# Nanobody variants against a TNF receptor-associated factor 2-like protein

The target was the TNF receptor-associated factor 2-like protein of Paramuricea clavata.

Target sequence, possibly a single domain: MCAKLYMNGDGFGKGSHLSLFFVVMKGDYDALQTWPLQKKITMMLLDQGNGDHMIDAFNSDPQSSSFQRPKSDMNIASGSPLFMPLGSLNNRQYIKDDVMFIKIIVD

Starting nanobody, numbered sequentially along the chain: QVQLQESGGGLVQAGGSLRLSCAASGSISSIYASTWYRQAPGKQREWVATMYNSGKTFYASSVEGRFTLSRDNAKNTVYLQMNSLKPEDTAVYYCNLANRPVEYWGQGTQVTVSS

Predicted starting complex, target first:
Amino acid sequence: MCAKLYMNGDGFGKGSHLSLFFVVMKGDYDALQTWPLQKKITMMLLDQGNGDHMIDAFNSDPQSSSFQRPKSDMNIASGSPLFMPLGSLNNRQYIKDDVMFIKIIVD
Amino acid sequence: QVQLQESGGGLVQAGGSLRLSCAASGSISSIYASTWYRQAPGKQREWVATMYNSGKTFYASSVEGRFTLSRDNAKNTVYLQMNSLKPEDTAVYYCNLANRPVEYWGQGTQVTVSS
């Protein structure tokens, strides 16, 4: 798996929001997995100060091609075009010393 | 299919208040983000405020402290309370509700703030 982060947004979020997507990638053990994926995906932008993290969670959609067994290196990305407003990145310590942390949990 | 209807715009003097409403035609329990944008004549659309389903709210620096988002889940309606209005707040205001993978837009409501 991997994450795609668009610092100036993508799709509906372009120019106004940071966009964050989860991507299922082709792997050597795909034949041993259960498809479509039935997982909860949690995406976090960490607040490096007071722990007021930006969190978005969703269940995989079994009817979406994003969660089927990959036929190419990467499936179509899924996630949140409107994950975090750009105009508010400074409201917490999401960026500290030019560093941000993204955490992805797949249950 | 969800449709959005904005209301509450109008003409107001500087320093005045308006409350914009964004009413959805159906249940939108999967909405992860509710956003207001505005567009003044001859300018690009600008982000105003976003509320997430967690309850977190964020505001553009130009409106922070003056504008407040709220939601009435029973009415499937999102509100933007606009206080201490300034002439530079004059714009068409658009409501956007997003779920995965779709978003819904209203047609906009005009806000005019006279000096």

All structures and effects on binding described here were computed, and none was confirmed by experiment.

## CDR1 and the flanking contacts of CDR2 and CDR3

The first variant carried T50L+R100H. Binder T50, in CDR2, had hydrogen-bonded to target H17, while R100, in CDR3, formed a salt bridge with target D56, hydrogen-bonded to S80 and lay against F58 and G79. Predicted affinity was far lower than for the starting design, and no reliable complex emerged. Either altered polar contact could have been responsible.

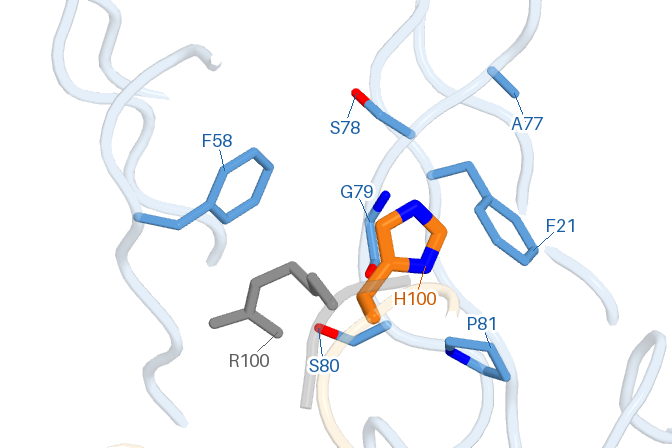
R100H, overlaid on the starting pose near target F58, G79 and S80, with the old side chain gray, the new one orange and target residues blue. Here and below, any dashes link polar atoms that lie close in one sampled model; the text goes by what most predictions agree on, which may be fewer bonds.

Y32R+A33T+R100L+E103P changed both CDR1 and CDR3. Binder Y32 had rested on target S80 and L82 and bonded to the L82 backbone, A33 touched L82, R100 paired with D56, and E103 lay against F12. The combination was computed to be highly unfavorable, leaving the binding mode unresolved. Leucine cannot hydrogen-bond to D56 or S80, and the loss of the Y32 ring may have added to the damage.

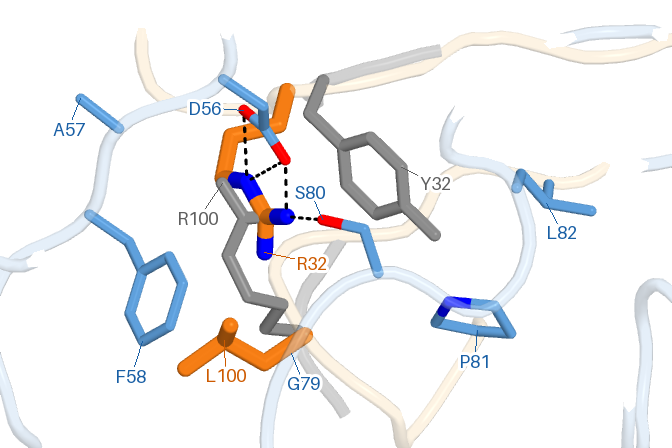
Y32R and R100L beside target D56, F58, S80 and L82.

In T50S+K56F+P101S+E103G, binder T50 had bonded to target H17, K56 formed a salt bridge with D52 and touched M54, and P101 and E103 lay near F12. Predicted affinity was essentially unchanged, so the starting design remained the current lead. Binder S50 only grazed target H17 and P85, while F56 settled against H53 and M54. That new packing may have offset the lost polar contacts.

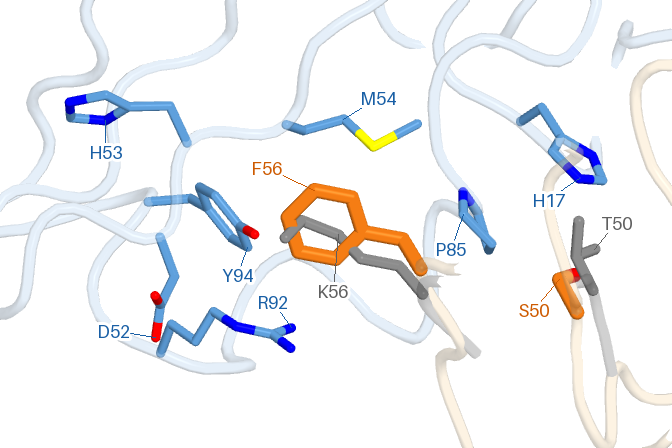
K56F and T50S with target H17, D52, H53, M54 and P85.

## The aromatic residues of CDR2

Y52E+F58P replaced neighboring rings. Binder Y52 had covered target M54, F83 and P85 and bonded to the backbone of L82, F83 and M84, while binder F58 lay on M54, M84, P85 and S88. Predicted affinity fell sharply, with no dependable placement on the target. A charged glutamate probably suited this largely nonpolar patch poorly, and proline may have distorted the binder's strand.

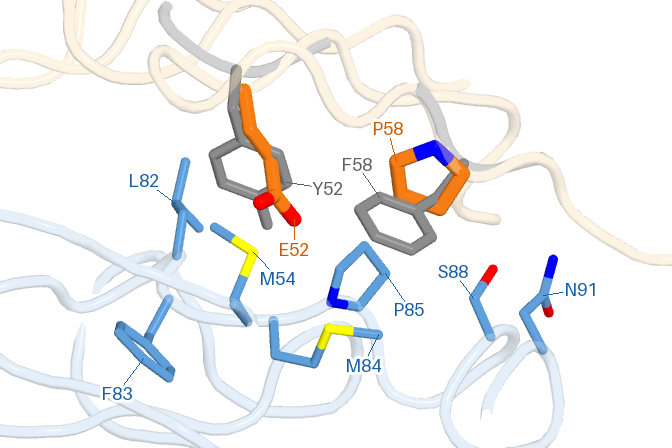
Y52E and F58P, overlaid on the starting pose at target M54, F83, M84 and P85.

F58N+Y59V altered the binder ring over target M84 and P85, together with Y59, whose backbone had bonded to target S88. This pair was computed to be strongly unfavorable, and its pose was uncertain. Since valine retains a normal backbone, the lost F58 ring seemed the likelier cause, although neither edit was tested alone.

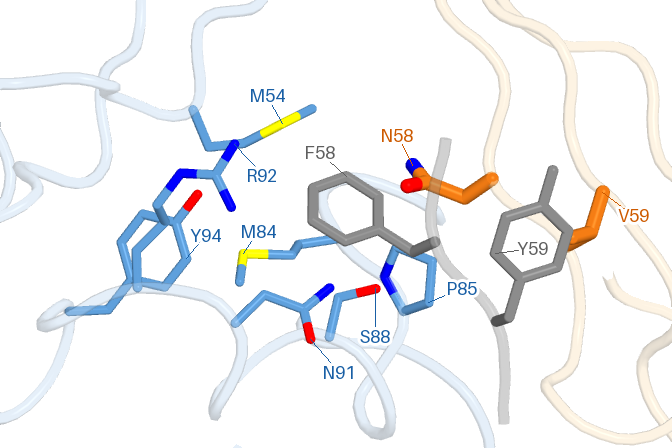
F58N and Y59V near target M54, M84, P85 and S88.

Y52K+Y59R placed positive charges where the binder had met the target's L82–P85 stretch and S88. Predicted affinity was much lower, and the complex could not be modelled with confidence. A flexible lysine was unlikely to reproduce tyrosine's combination of flat packing and backbone hydrogen bonding.

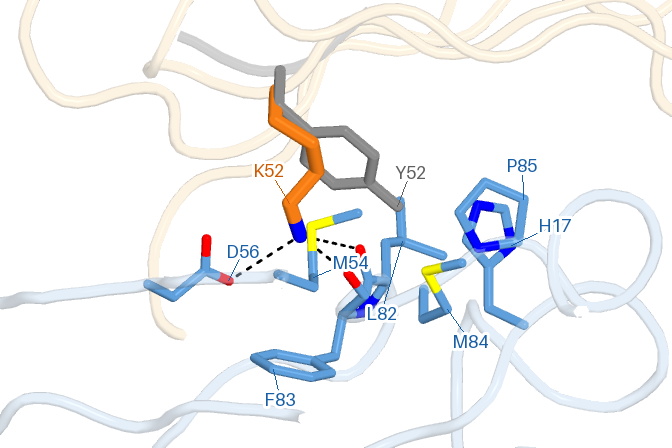
Y52K beside target M54, L82, F83, M84 and P85.

## The target's D56–S80 patch and its surroundings

Y32W+R100V enlarged the binder ring on target S80 and L82 and shortened the side chain that had reached D56. The computed effect was very unfavorable, without a credible bound structure. Valine offers D56 no polar partner, and tryptophan lacks tyrosine's hydroxyl, so both edits could have contributed.

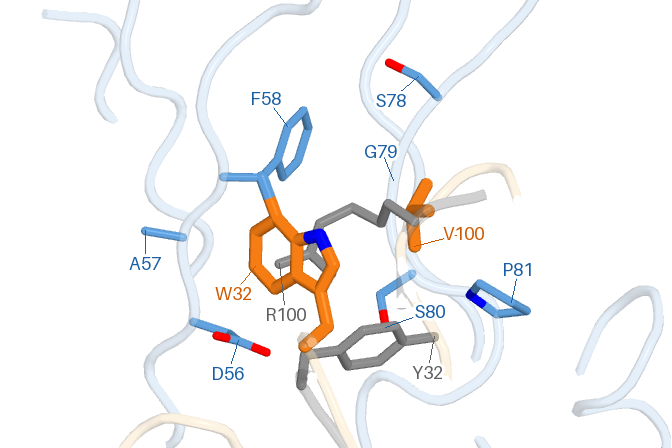
Y32W and R100V with target D56, F58, G79 and S80.

Next came N53S+R100H+V102I+E103G. Binder N53 and V102 had made no persistent contact, R100 engaged target D56, F58, G79 and S80, and E103 touched F12. Predicted affinity was higher, and this variant became the current lead with all its edits retained. Binder H100 hydrogen-bonded to target D56 and S80 and packed against both, as well as F58 and G79. Binder I102 and G103 only brushed F12, and framework Y37 gained contact with target S16.

A compact, polar ring plausibly suited this patch, though the gain could not be assigned to a single edit. The result also cast suspicion on T50L in the first variant, which had shared R100H.

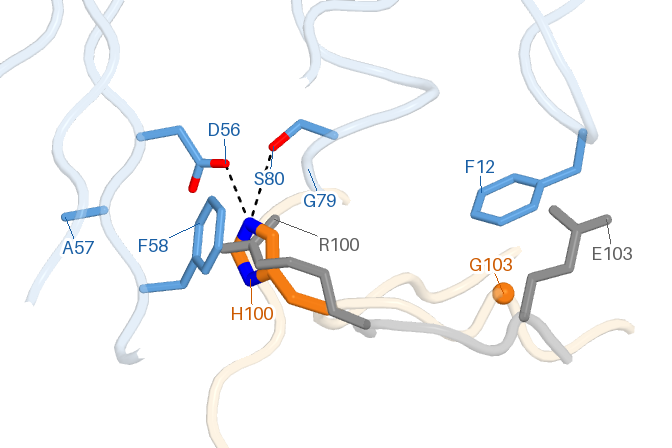
R100H and E103G with target F12, D56, F58 and S80.

T50F+Y52I+N96W+H100Y was built on that lead. Binder T50 had bonded to target H17, Y52 anchored on the L82–P85 stretch, N96 grazed F12 and L82, and H100 bonded to D56 and S80. Predicted affinity dropped steeply, and no trustworthy pose was obtained. Crowding by the larger rings and removal of the Y52 hydroxyl were both plausible causes.

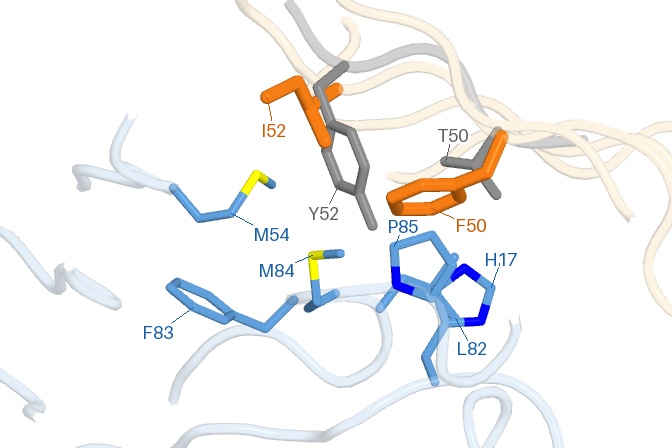
Y52I and T50F, overlaid on the lead's pose near target H17, M54, F83 and P85.

## The edge of CDR2

S54N+T57I changed binder residues that had no lasting contact with the target. The pair was computed to be favorable and was carried forward into the current lead. Binder N54 formed a hydrogen bond to the backbone of target I55, while I57 stayed out of contact and binder F58 lost its packing on target R92. The longer amide probably reached a backbone group that serine could not, although an indirect effect of I57 remained possible.

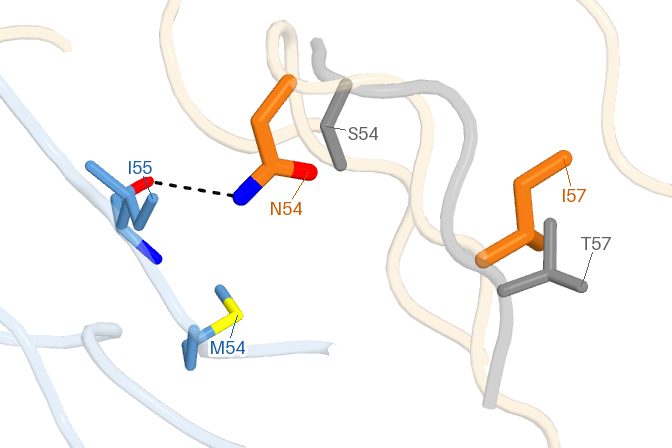
S54N and T57I next to target M54 and I55.

## CDR1, CDR3 and the surface from target F12 to L82

Y32H+S34A+H100R+P101Q followed. In the current lead, binder Y32 lay on target D56, S80 and L82 and bonded to the L82 backbone, and S34 had no stable contact. H100 bonded to target D56 and S80, while P101 skimmed F12, S78, G79 and P81. Predicted affinity was lower. Binder R100 restored the D56 salt bridge, but H32 contacted only S80, and binder K56 sat near the like-charged target R92. The smaller ring's loss of L82 may explain part of the decline.

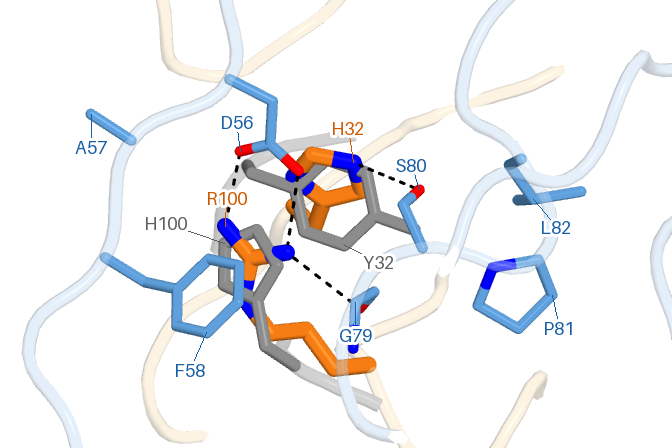
H100R and Y32H with target D56, F58, S80 and L82.

Y32H+P101A changed the same binder ring over target L82 and the proline beside F12, this time keeping H100. It too was computed to be unfavorable. Binder H32 bonded to target D56 and S80 but again missed L82, A101 had no regular contact, and H100 lost its bond to S80. The new polar contacts apparently did not make up for the lost L82 contact or for the proline, which may have held CDR3 in shape.

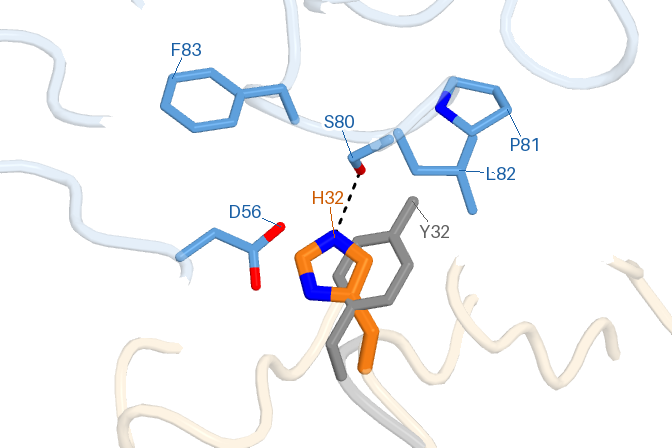
Y32H beside target D56, S80 and L82.

N96S+G103H addressed target F12, which binder N96 had packed against and G103 had scarcely reached. The variant had lower predicted affinity than the current lead. Binder H103 gained packing on F12, but S96 and A98 lost it, and Y37 parted from target S16. These losses suggested a small shift of the binder that cost more than the new contact supplied.

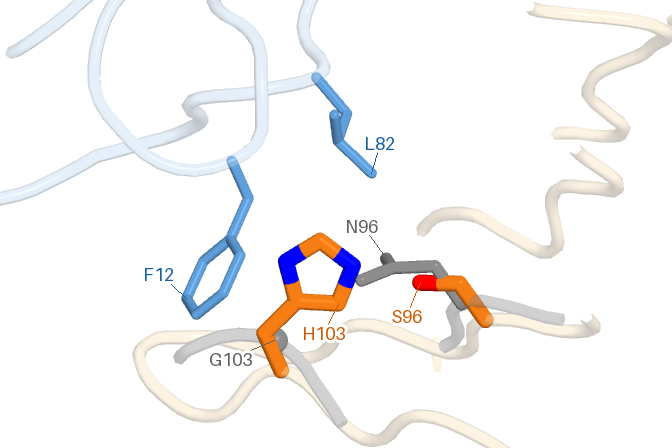
G103H and N96S near target F12 and L82.

N54F+N96M+H100Y+P101Y introduced larger, more hydrophobic side chains. Binder N54 had bonded to the backbone of target I55, N96 and P101 lay by F12, and H100 bonded to D56 and S80. The net computed effect was unfavorable. Binder F54 packed on target M54, M96 touched F12 and L82, and Y100 kept a bond to D56. However, the bonds from position 54 to I55, position 100 to S80 and K56 to the H53 backbone disappeared, and the added packing seemingly did not compensate.

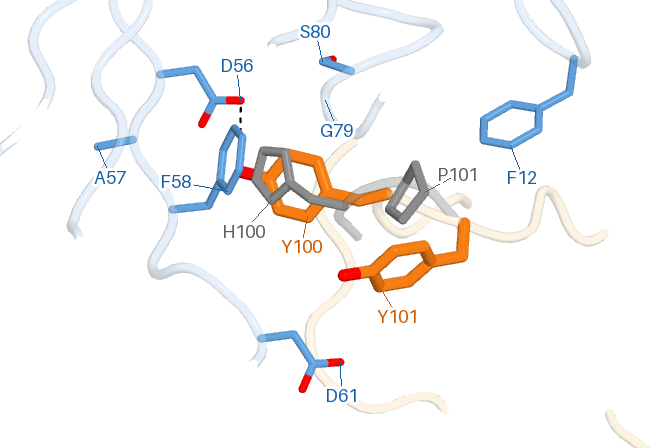
H100Y and P101Y with target F12, D56, F58, D61 and S80.

Y32W+T50V altered the binder's contacts with target L82 and H17, respectively. Predicted affinity was far below that of the current lead. Binder W32 touched target M54, D56 and S80 but left L82, and V50 touched P85 without bonding to H17. Binder Y37 also lost target S16, and Y52 lost its bond to the F83 backbone. Valine resembles threonine in size but has no hydroxyl, so lost polarity may have mattered alongside the bulkier ring.

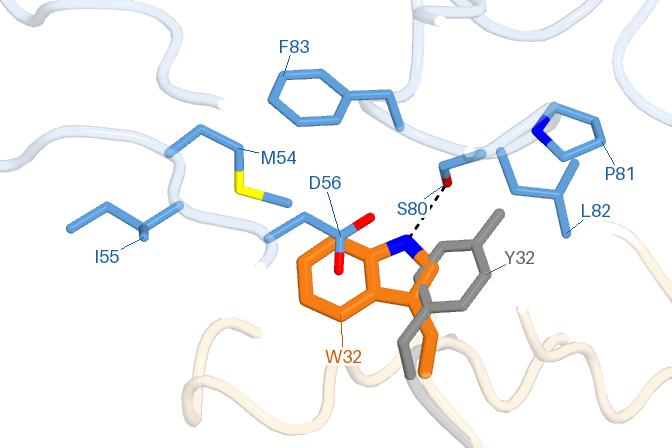
Y32W among target M54, D56, S80 and L82.

In S30G+H100R+P101D+I102T, binder S30 had lacked a steady contact, H100 engaged target D56 and S80, and P101 and I102 lightly touched F12. The set was computed to be unfavorable. Binder R100 formed a salt bridge with target D56 and bonded to G79 and S80, but D101 no longer reached S78, G79 or P81. Binder K56 approached target R92, and W47 lost S16. The contacts offered no single explanation, but restoring the salt bridge was not enough.

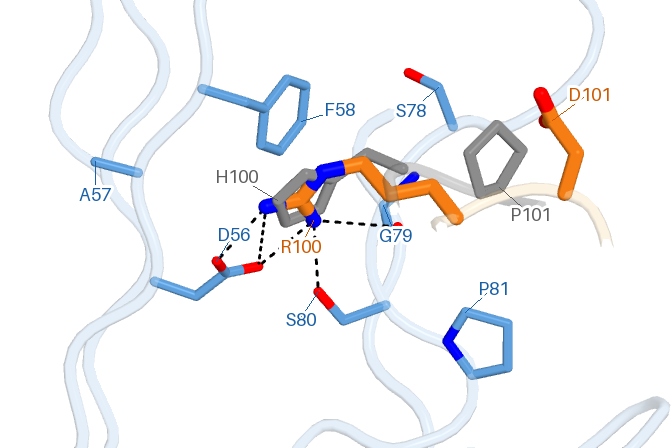
H100R and P101D with target D56, F58, G79 and S80.

P101Y+G103R enlarged CDR3 residues that had made only glancing contact with target F12 and, for P101, with S78, G79 and P81. Predicted affinity was greatly reduced, and the binding mode was undetermined. The sparse original contacts did not explain so large an effect, which may have arisen from crowding or a change in loop shape.

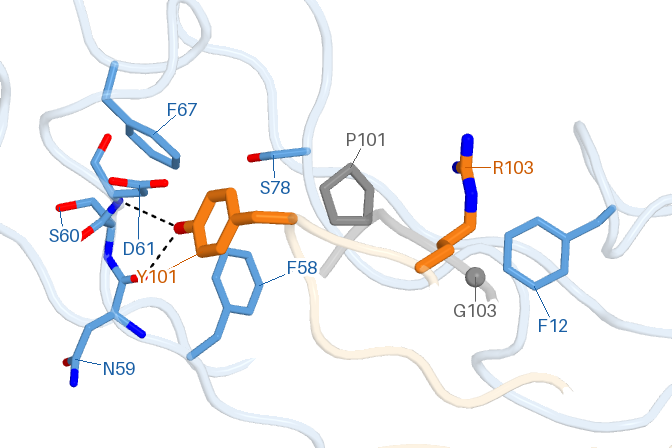
P101Y and G103R near target F12, F58, D61 and S78.

## The resulting interface

The best design carried N53S+S54N+T57I+R100H+V102I+E103G. Its predicted affinity was far higher than that of the starting nanobody, and its interface was modelled with moderate confidence.

Final sequence: QVQLQESGGGLVQAGGSLRLSCAASGSISSIYASTWYRQAPGKQREWVATMYSNGKIFYASSVEGRFTLSRDNAKNTVYLQMNSLKPEDTAVYYCNLANHPIGYWGQGTQVTVSS

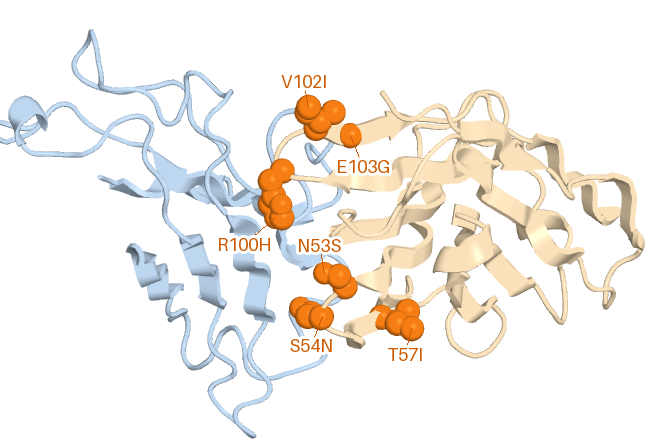
The final complex, with the target pale blue, the binder pale orange and side chains that differ from the start shown as orange spheres.

Because edits were always combined, preferences at individual positions remain inferences. The predictions favor aromatic binder residues Y52 and F58 over the target's M54 and F83–P85 surface, with Y32 reaching L82 and both tyrosines bonding to the target backbone. They also favor a small hydroxyl side chain at binder position 50 facing target H17, an amide at 54 for the I55 backbone, and histidine at 100 for D56 and S80. Near target F12, the preferred arrangement keeps binder N96, P101 and a small residue at 103.

The predictions argue against replacing the binder's aromatic anchors, placing nonpolar side chains at 50 or aliphatic ones at 100, and adding bulk at the CDR3 tip.